# Designing a minibinder against asL2

The target is asL2, a protein of the xenovulene A biosynthesis cluster in Sordariomycetes fungi. The sequence used may represent just one domain.

Target sequence: MAAPSLESNWLVQIPNQSGSHVAQARKDSFAEHMSYNKTHIEAGRMVLAGPLVEALPQDGQPPVITGSIMVWKATAGEREMLDKWLSDNPFATSGVWDLTKMECTPFLCGVRKGL

The binder is an 81-residue helical miniprotein.

Starting design: DELLALYREFRRELRRLAREFPGRDSRAMFAFLLDVAESALRNRSVSERRRRRRIRALIEFLEEFRRRGRDGSPYPYAYFA

Folding the sequences together gives this model.
């Protein structure tokens, strides 16, 4: 990627809530979470996403999921909209995410290769 | 009943994918998705219409996974965020 074509992005990291309820809440809201994210992915707003994990899994072991990480395109005036979209996410409304611990970091993306 | 029919469709697709993608990483993902589908089937505190929509979303994910796997693409894990 050539400078100055760097893409303005938000890196969003949201830990899950603490508590025994989270695993079940995540299960119960997962399908709606997928559908919600699909809307933003297809609109080109969310450009990278996946779960945060305690450690990278080895030999097919299921990961211990601790939160979510996403990259969103940034345009002028969109931080307030991003906050709204994150708050509307089924993981937010169902008690999976702890939005009080969210980190939202601006960065300039120079390379993003598809999977 | 329509909910049970969707669940059976999901199970058929899941078994098909398990044969096509037998690796350990795929098995863990399929086990999680099965748990999600069974929770949707049995969770009487949620309307049947909403439970059907949840299972349809899982079927759509399996279709996307299968399509991408045939093309040599990685999983659509972006939905897991």

The target's site includes a helical stretch bearing Arg26, Lys27, Asp28, Phe30, Glu32 and Met34, strand residues around Pro51, and a proline-rich loop from Pro57 to Ile65. All structures and outcomes here are computed, and none is measured. Each trial is compared with the reference, the best design so far.

## Trial 1: L58D/F80I

Binder Leu58, in helix 3, rests on target Met34. Binder Phe80, in helix 4, lies against target Pro51 and makes a backbone hydrogen bond to Arg26.

The variant ranks worse. Ile80 keeps both contacts and adds target Phe30, but Asp58 only grazes Met34. A carboxylate is probably a poor substitute for leucine on this oily surface.

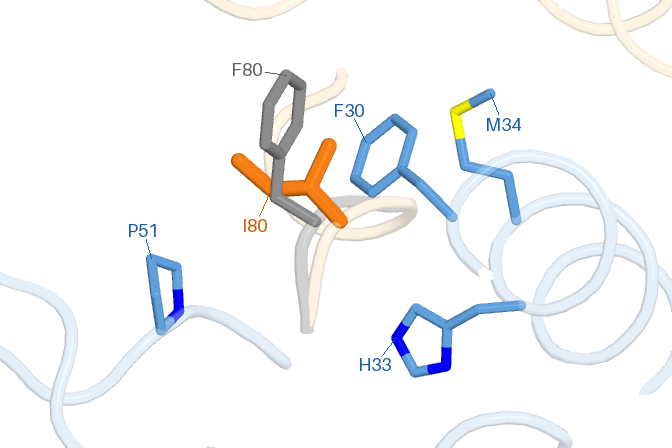
F80I near target Phe30, Met34 and Pro51, with the old side chain gray, the new one orange and target residues blue. In every panel, a dashed line is a polar contact in that particular model; a bond that most other predictions lack is treated as absent in the text.

## Trial 2: V36A/E60D/F61M

Binder Val36, in helix 2, touches target Lys27 and Phe30. In helix 3, Glu60 skims target Lys38 and Phe61 covers Met34.

Predicted binding is reduced. Met61 reaches both target Phe30 and Met34, but Ala36 leaves Phe30 and Asp60 has no lasting partner. Lost packing at position 36 is a plausible cause.

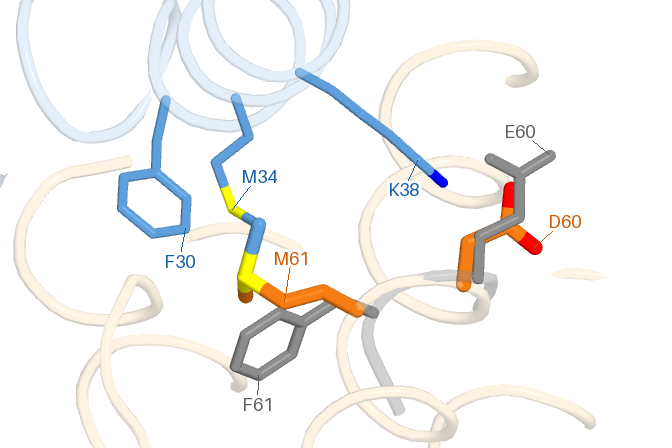
F61M and E60D near target Phe30, Met34 and Lys38.

## Trial 3: R24N/N43Y/A78L

Binder Arg24, in helix 2, hydrogen-bonds to the backbone of target Asp59. Binder Asn43 brushes target Asp28, while Ala78 lightly touches Asn37, Ile41 and Ala49.

Predicted affinity decreases. Asn24 stays against the target loop without that bond, and the bulkier Tyr43 and Leu78 gain no firm contact. Binder Ala28 and Tyr79 also lose packing, so the cost may be spread out.

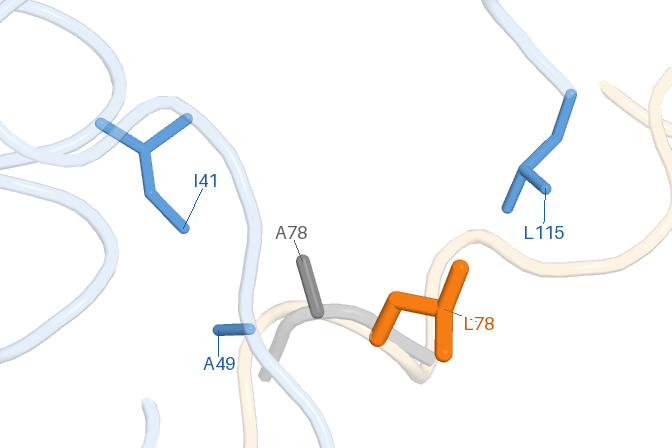
A78L near target Ile41, Ala49 and Leu115.

## Trial 4: R24A/V36M/R54K

Binder Arg24 contacts target Asp59, and Val36 meets Lys27 and Phe30. Binder Arg54, in helix 3, pairs with target Glu32, touches Ala31 and hydrogen-bonds to the Asp28 backbone.

This design ranks far worse. Lys54 preserves the arginine's contacts, but Ala24 disengages and Met36 loses target Lys27. Binder Ser39 and Arg50 lose polar contacts too, suggesting a wider disturbance.

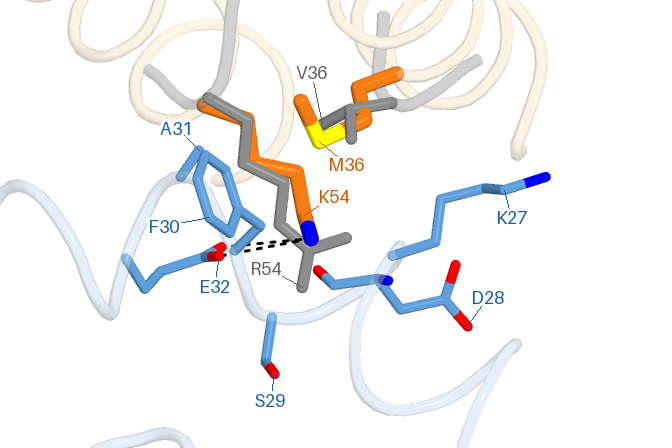
R54K and V36M beside target Lys27, Phe30, Ala31 and Glu32.

## Trial 5: F32Y/D35E

Both positions lie in binder helix 2, where Phe32 meets target Phe30 and Asp35 meets Lys27.

The pair is predicted to strengthen binding and becomes the reference. Tyr32 keeps target Phe30, adds Ile65 and hydrogen-bonds to Arg26. Glu35 forms a salt bridge with target Lys27 and touches Pro62. The added hydroxyl and longer acid seem to reach polar partners without sacrificing packing, though this trial cannot divide the credit.

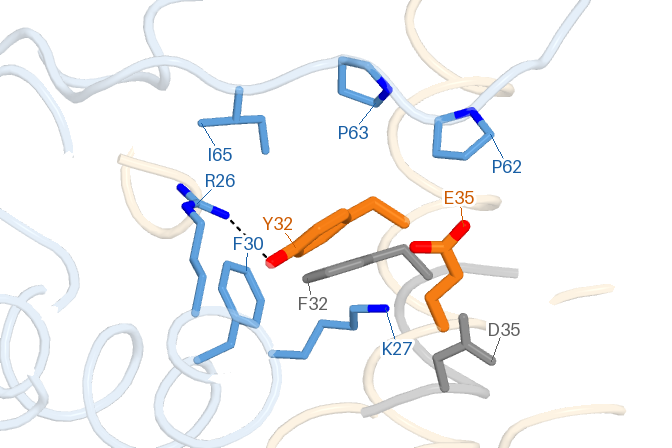
F32Y and D35E among target Arg26, Lys27, Phe30, Pro62 and Ile65.

## Trial 6: Y32F/R50K/F80I

Binder Tyr32 links target Arg26, Phe30 and Ile65, while Arg50 now only skims Glu32. Binder Phe80 lies on target Phe30 and Pro51.

The variant is predicted to bind more weakly. Phe32 retains only Phe30, Lys50 remains marginal, and Ile80 shifts toward target Ile41 and Ala49. Either the missing hydroxyl or the displaced tail could be responsible.

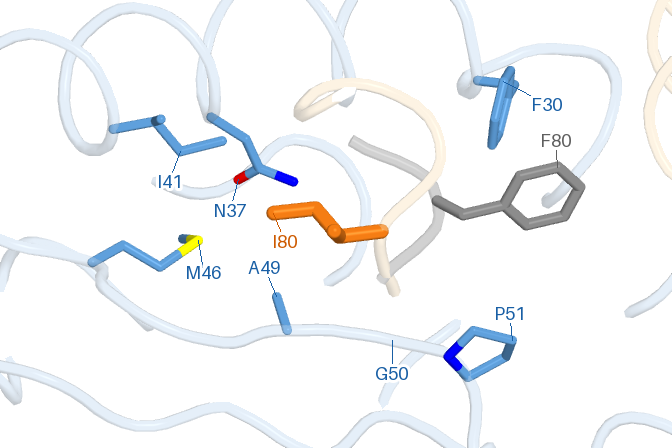
F80I with target Phe30, Ile41, Ala49 and Pro51.

## Trial 7: A28S/Y77W

Binder Ala28, in helix 2, sits against target Pro57, and Tyr77, in helix 4, against Leu115.

Predicted binding is essentially unchanged, so the reference stays. Ser28 hydrogen-bonds to the backbone of target Gln58 and Gln61, while Trp77 finds no stable contact. Gain and loss may cancel.

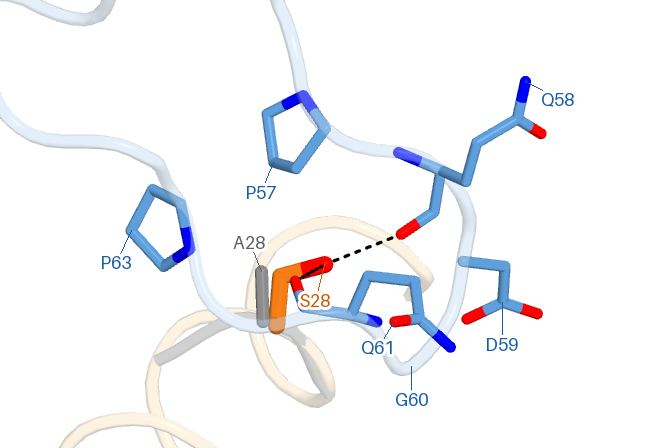
A28S beside the target loop, including Pro57, Gln58 and Gln61.

## Trial 8: R27H/A31G/A57Q

Binder Ala31, in helix 2, touches target Pro62. Binder Arg27 is loosely near target Asp59 and Gly60, and Ala57 near Ala31 and Met34.

The changes rank worse. Gln57 settles on target Ala31, but His27 and Gly31 hold nothing, and binder Tyr32 loses Ile65. Glycine removes a packing methyl group and may also loosen the helix.

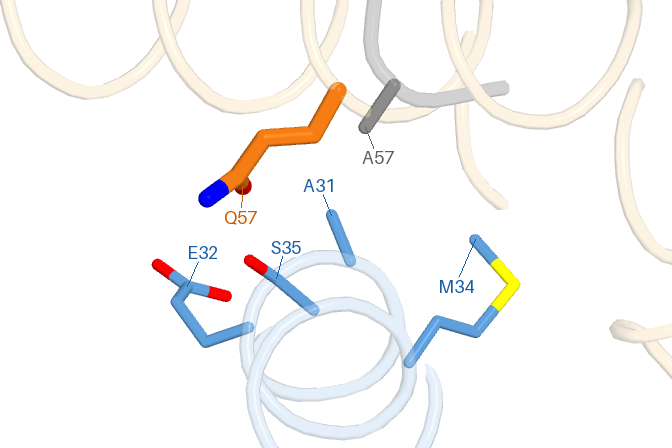
A57Q near target Ala31, Glu32 and Met34.

## Trial 9: Y32F/Y75D

Binder Tyr32 hydrogen-bonds to target Arg26, and Tyr75, in a loop, leans on Ile41.

Predicted affinity falls. Asp75 lies against target Leu115, and Phe32 loses Arg26 and Ile65. As in trial 6, binder Arg24, Ala28 and Ala31 give up contacts with the target's loop prolines, suggesting that the hydroxyl helps seat helix 2.

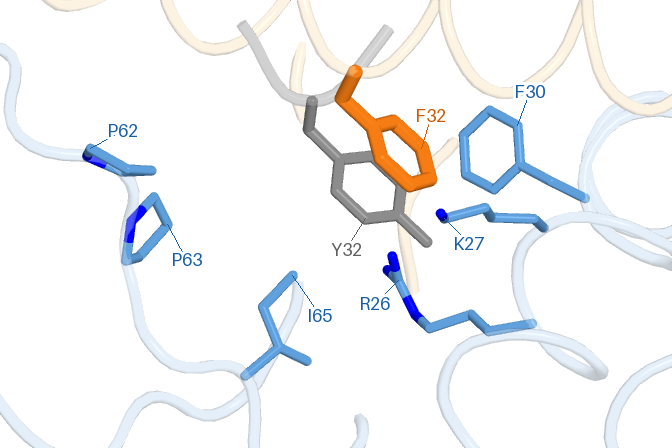
Y32F among target Arg26, Phe30 and Ile65.

## Trial 10: E35D/Y77F

Binder Glu35 pairs with target Lys27 and touches Pro62, while Tyr77 contacts Leu115.

The design ranks about the same and is not kept. Asp35 loses the salt bridge, and Phe77 only brushes target Ala49. The bridge therefore looks dispensable, hinting that Tyr32 mattered more in trial 5, although a new backbone bond from binder Tyr79 to target Asn37 may compensate.

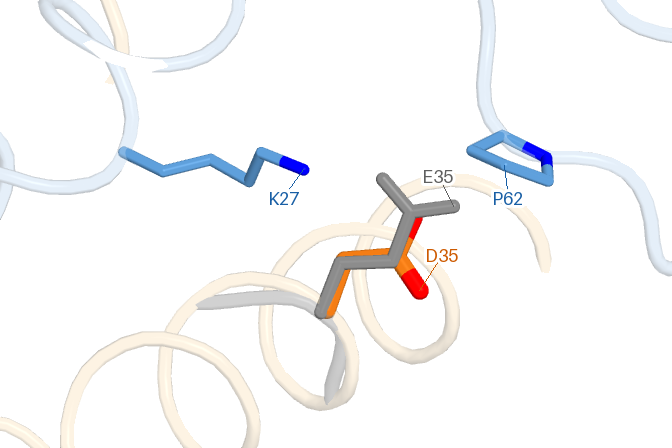
E35D beside target Lys27 and Pro62.

## Trial 11: D25E/Y32L/L58V

Binder Asp25 grazes target Pro57, Tyr32 joins Arg26, Phe30 and Ile65, and Leu58 now rests on Phe30.

Together these are predicted to weaken binding. Glu25 stays peripheral. Leu32 contacts target Pro62, Pro63 and Ile65 but neither Arg26 nor Phe30, and Val58 also leaves Phe30. Uncovering that ring from both positions is a likely cost.

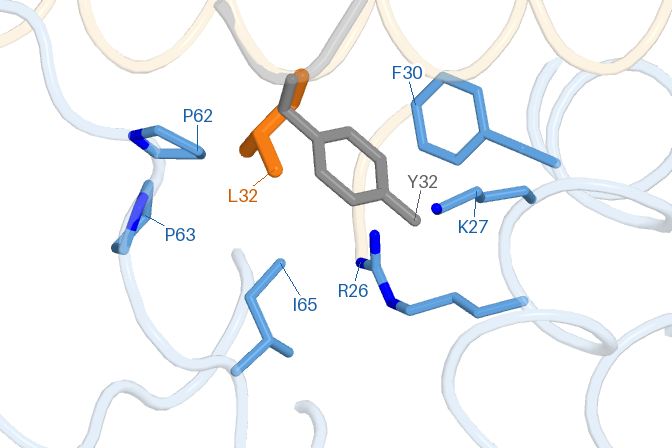
Y32L with target Arg26, Phe30, Pro62, Pro63 and Ile65.

## Trial 12: V36E/L58I/F80Y

Binder Val36, Leu58 and Phe80 all touch target Phe30.

The variant ranks far worse. The model cannot place it reliably, so its contacts cannot be interpreted. A charge at position 36, beside a hydrophobic ring, is one suspect, but the other changes could contribute.

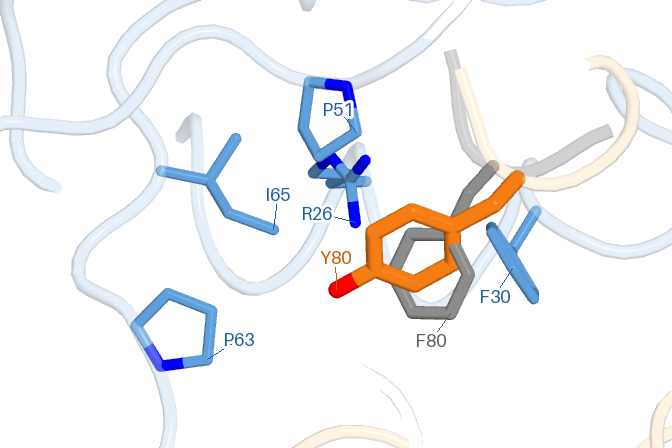
F80Y with target Arg26, Phe30 and Pro51.

## Trial 13: A31V/Y77T/F80I

Binder Ala31 touches target Pro62, Tyr77 touches Leu115, and Phe80 spans Phe30 and Pro51.

Predicted binding is reduced. Val31 keeps Pro62, Thr77 hardly reaches Leu115, and Ile80 trades Pro51 and the Arg26 bond for target Met34 and Gly50. Ile80 sits differently in each trial that includes it, so its branched shape may fit poorly, though it is never tested alone.

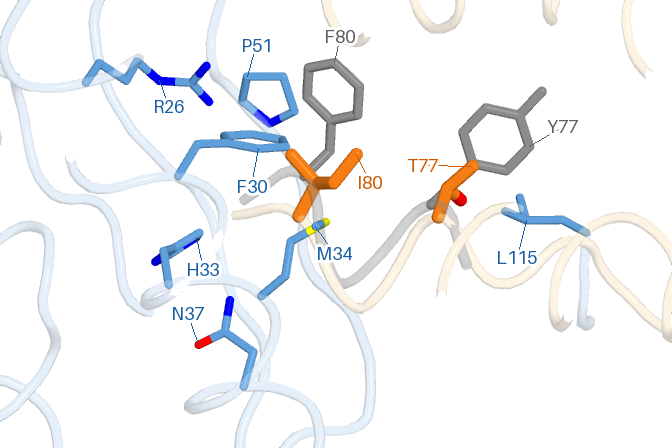
F80I and Y77T near target Phe30, Met34, Pro51 and Leu115.

## Trial 14: R27S/F80M

Binder Arg27 skims target Asp59 and Gly60. Binder Phe80 covers target Phe30 and Pro51, with its backbone bonded to Arg26.

Predicted affinity holds about level, and the reference stands. Ser27 remains marginal, while Met80 loses Pro51 but keeps Phe30 and the backbone bond. Flexible methionine apparently replaces the ring adequately.

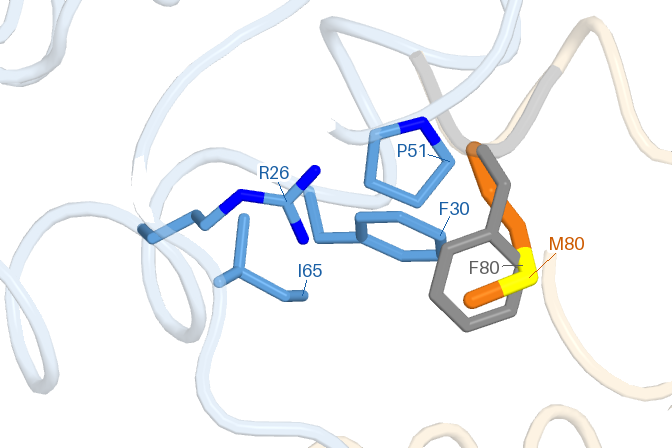
F80M near target Arg26, Phe30 and Pro51.

## Trial 15: A28S/S39A/Y77W

Binder Ala28 touches target Pro57, and Tyr77 touches Leu115. Binder Ser39, in helix 2, hydrogen-bonds to target Gln24 and Asp28 and rests on Lys27.

The design is predicted to bind more tightly, and all three changes carry forward. Ser28 again bonds to the target loop's backbone, while Ala39 and Trp77 make only faint contact. Since trial 7 differs only in lacking S39A, that change tips the balance in this background. The contacts do not explain why, although alanine's preference for helices may help.

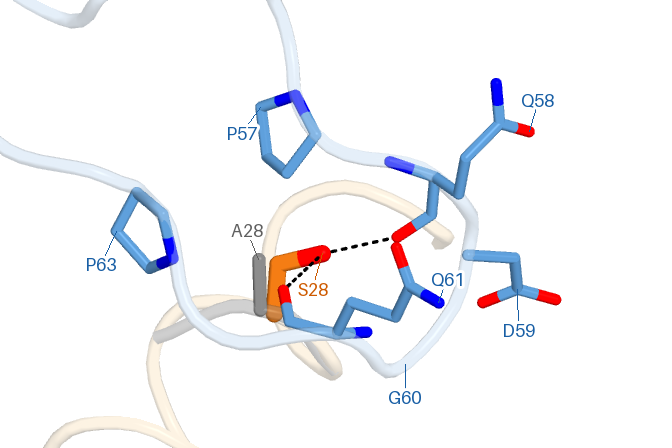
A28S beside target Pro57, Gln58 and Gln61.

## Trial 16: V36A/R50W/Y79W

Binder Val36 meets target Lys27 and Phe30, and Arg50 grazes Glu32. Binder Tyr79, in helix 4, lies across target Met34, Lys38 and Ile41.

This combination ranks worse. Trp79 reproduces the tyrosine's contacts and Trp50 adds nothing firm. Ala36 loses target Lys27, and binder Glu64 loses a salt bridge to Lys38. As in trial 2, alanine may be too small at position 36.

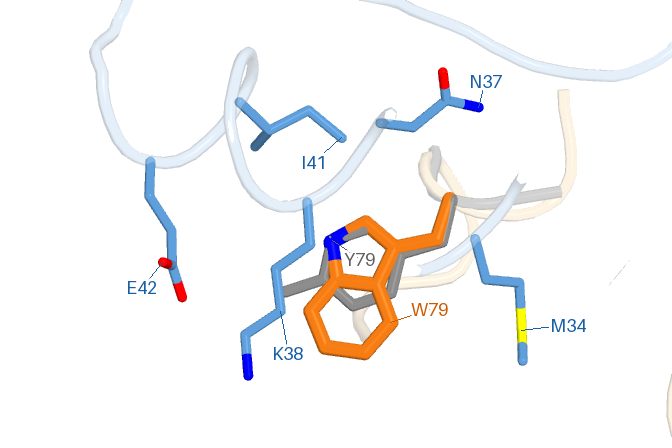
Y79W against target Met34, Lys38 and Ile41.

## Trial 17: L33V/Y75G

Binder Leu33, in helix 2, touches target Phe30, while Tyr75 now only brushes Leu115.

Predicted binding is improved, giving a new reference. Val33 leaves the interface and Gly75 remains peripheral. However, binder Tyr32 now packs against target Arg26, Pro74 against Ile41, and Trp77 against Pro51. Smaller side chains may let their neighbors settle, outweighing some lost contacts with the target loop.

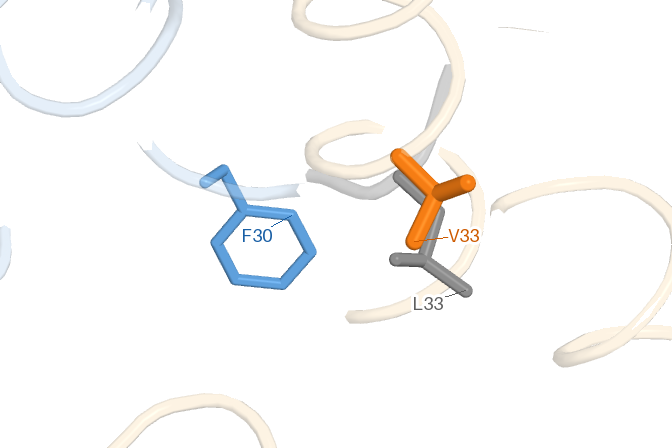
L33V near target Phe30.

## Trial 18: Y32L/P74N

Binder Tyr32 contacts target Arg26, Phe30, Pro62, Pro63 and Ile65. Binder Pro74 rests on target Ile41.

Predicted affinity decreases sharply. Leu32 keeps only the loop contacts, and Asn74 leaves Ile41. As in trial 11, binder Glu35 and Val36 lose their hold on target Lys27. Tyrosine probably anchors this stretch of helix, though replacing the rigid proline may add to the loss.

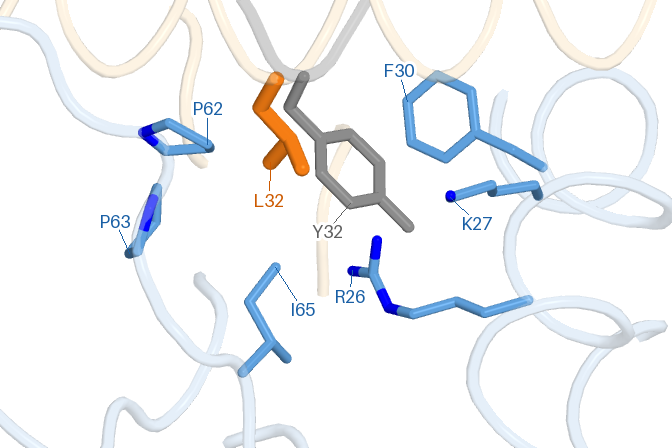
Y32L among target Arg26, Phe30, Pro62, Pro63 and Ile65.

## The final design

The best design comes from trial 17 and carries A28S/F32Y/L33V/D35E/S39A/Y75G/Y77W. It ranks far better than the start, and its interface is predicted with confidence.

Final sequence: DELLALYREFRRELRRLAREFPGRDSRSMFAYVLEVAEAALRNRSVSERRRRRRIRALIEFLEEFRRRGRDGSPGPWAYFA

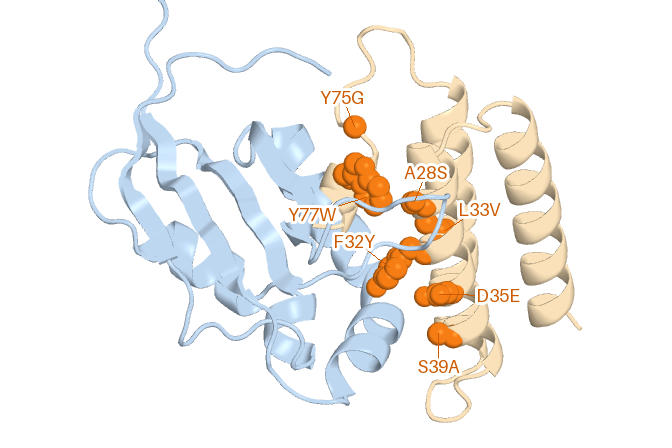
The final complex, with the target pale blue, the binder pale orange and side chains that differ from the start as orange spheres.

## What this target wants

The predictions favor a hydrophobic enclosure around target Phe30, built from binder Tyr32, Val36, Leu58 and Phe80. Tyrosine suits position 32 because it combines packing on the ring and loop with a hydrogen bond to target Arg26. Position 36 favors a compact hydrophobe, position 58 leucine, and position 80 phenylalanine or methionine. Binder Phe61 and Tyr79 extend the cover over target Met34, while the tail's backbone bonds to Arg26, His33, Asn37 and Ser68.

Around this center, binder Arg54 pairs with target Glu32, Glu64 with Lys38, and Glu35 with Lys27, though aspartate is tolerated at 35. Binder Ser28 and Ala31 fit against the proline-rich loop. Small residues are favored at binder positions 33, 39 and 75, even at the price of direct contacts.

The predictions argue against replacing binder Tyr32, Val36 or Leu58, especially with charges beside target Phe30. They also disfavor shortening Arg24, glycine at 31 and isoleucine at 80. Each of these was tried alongside other changes, so the recurring patterns deserve the most trust.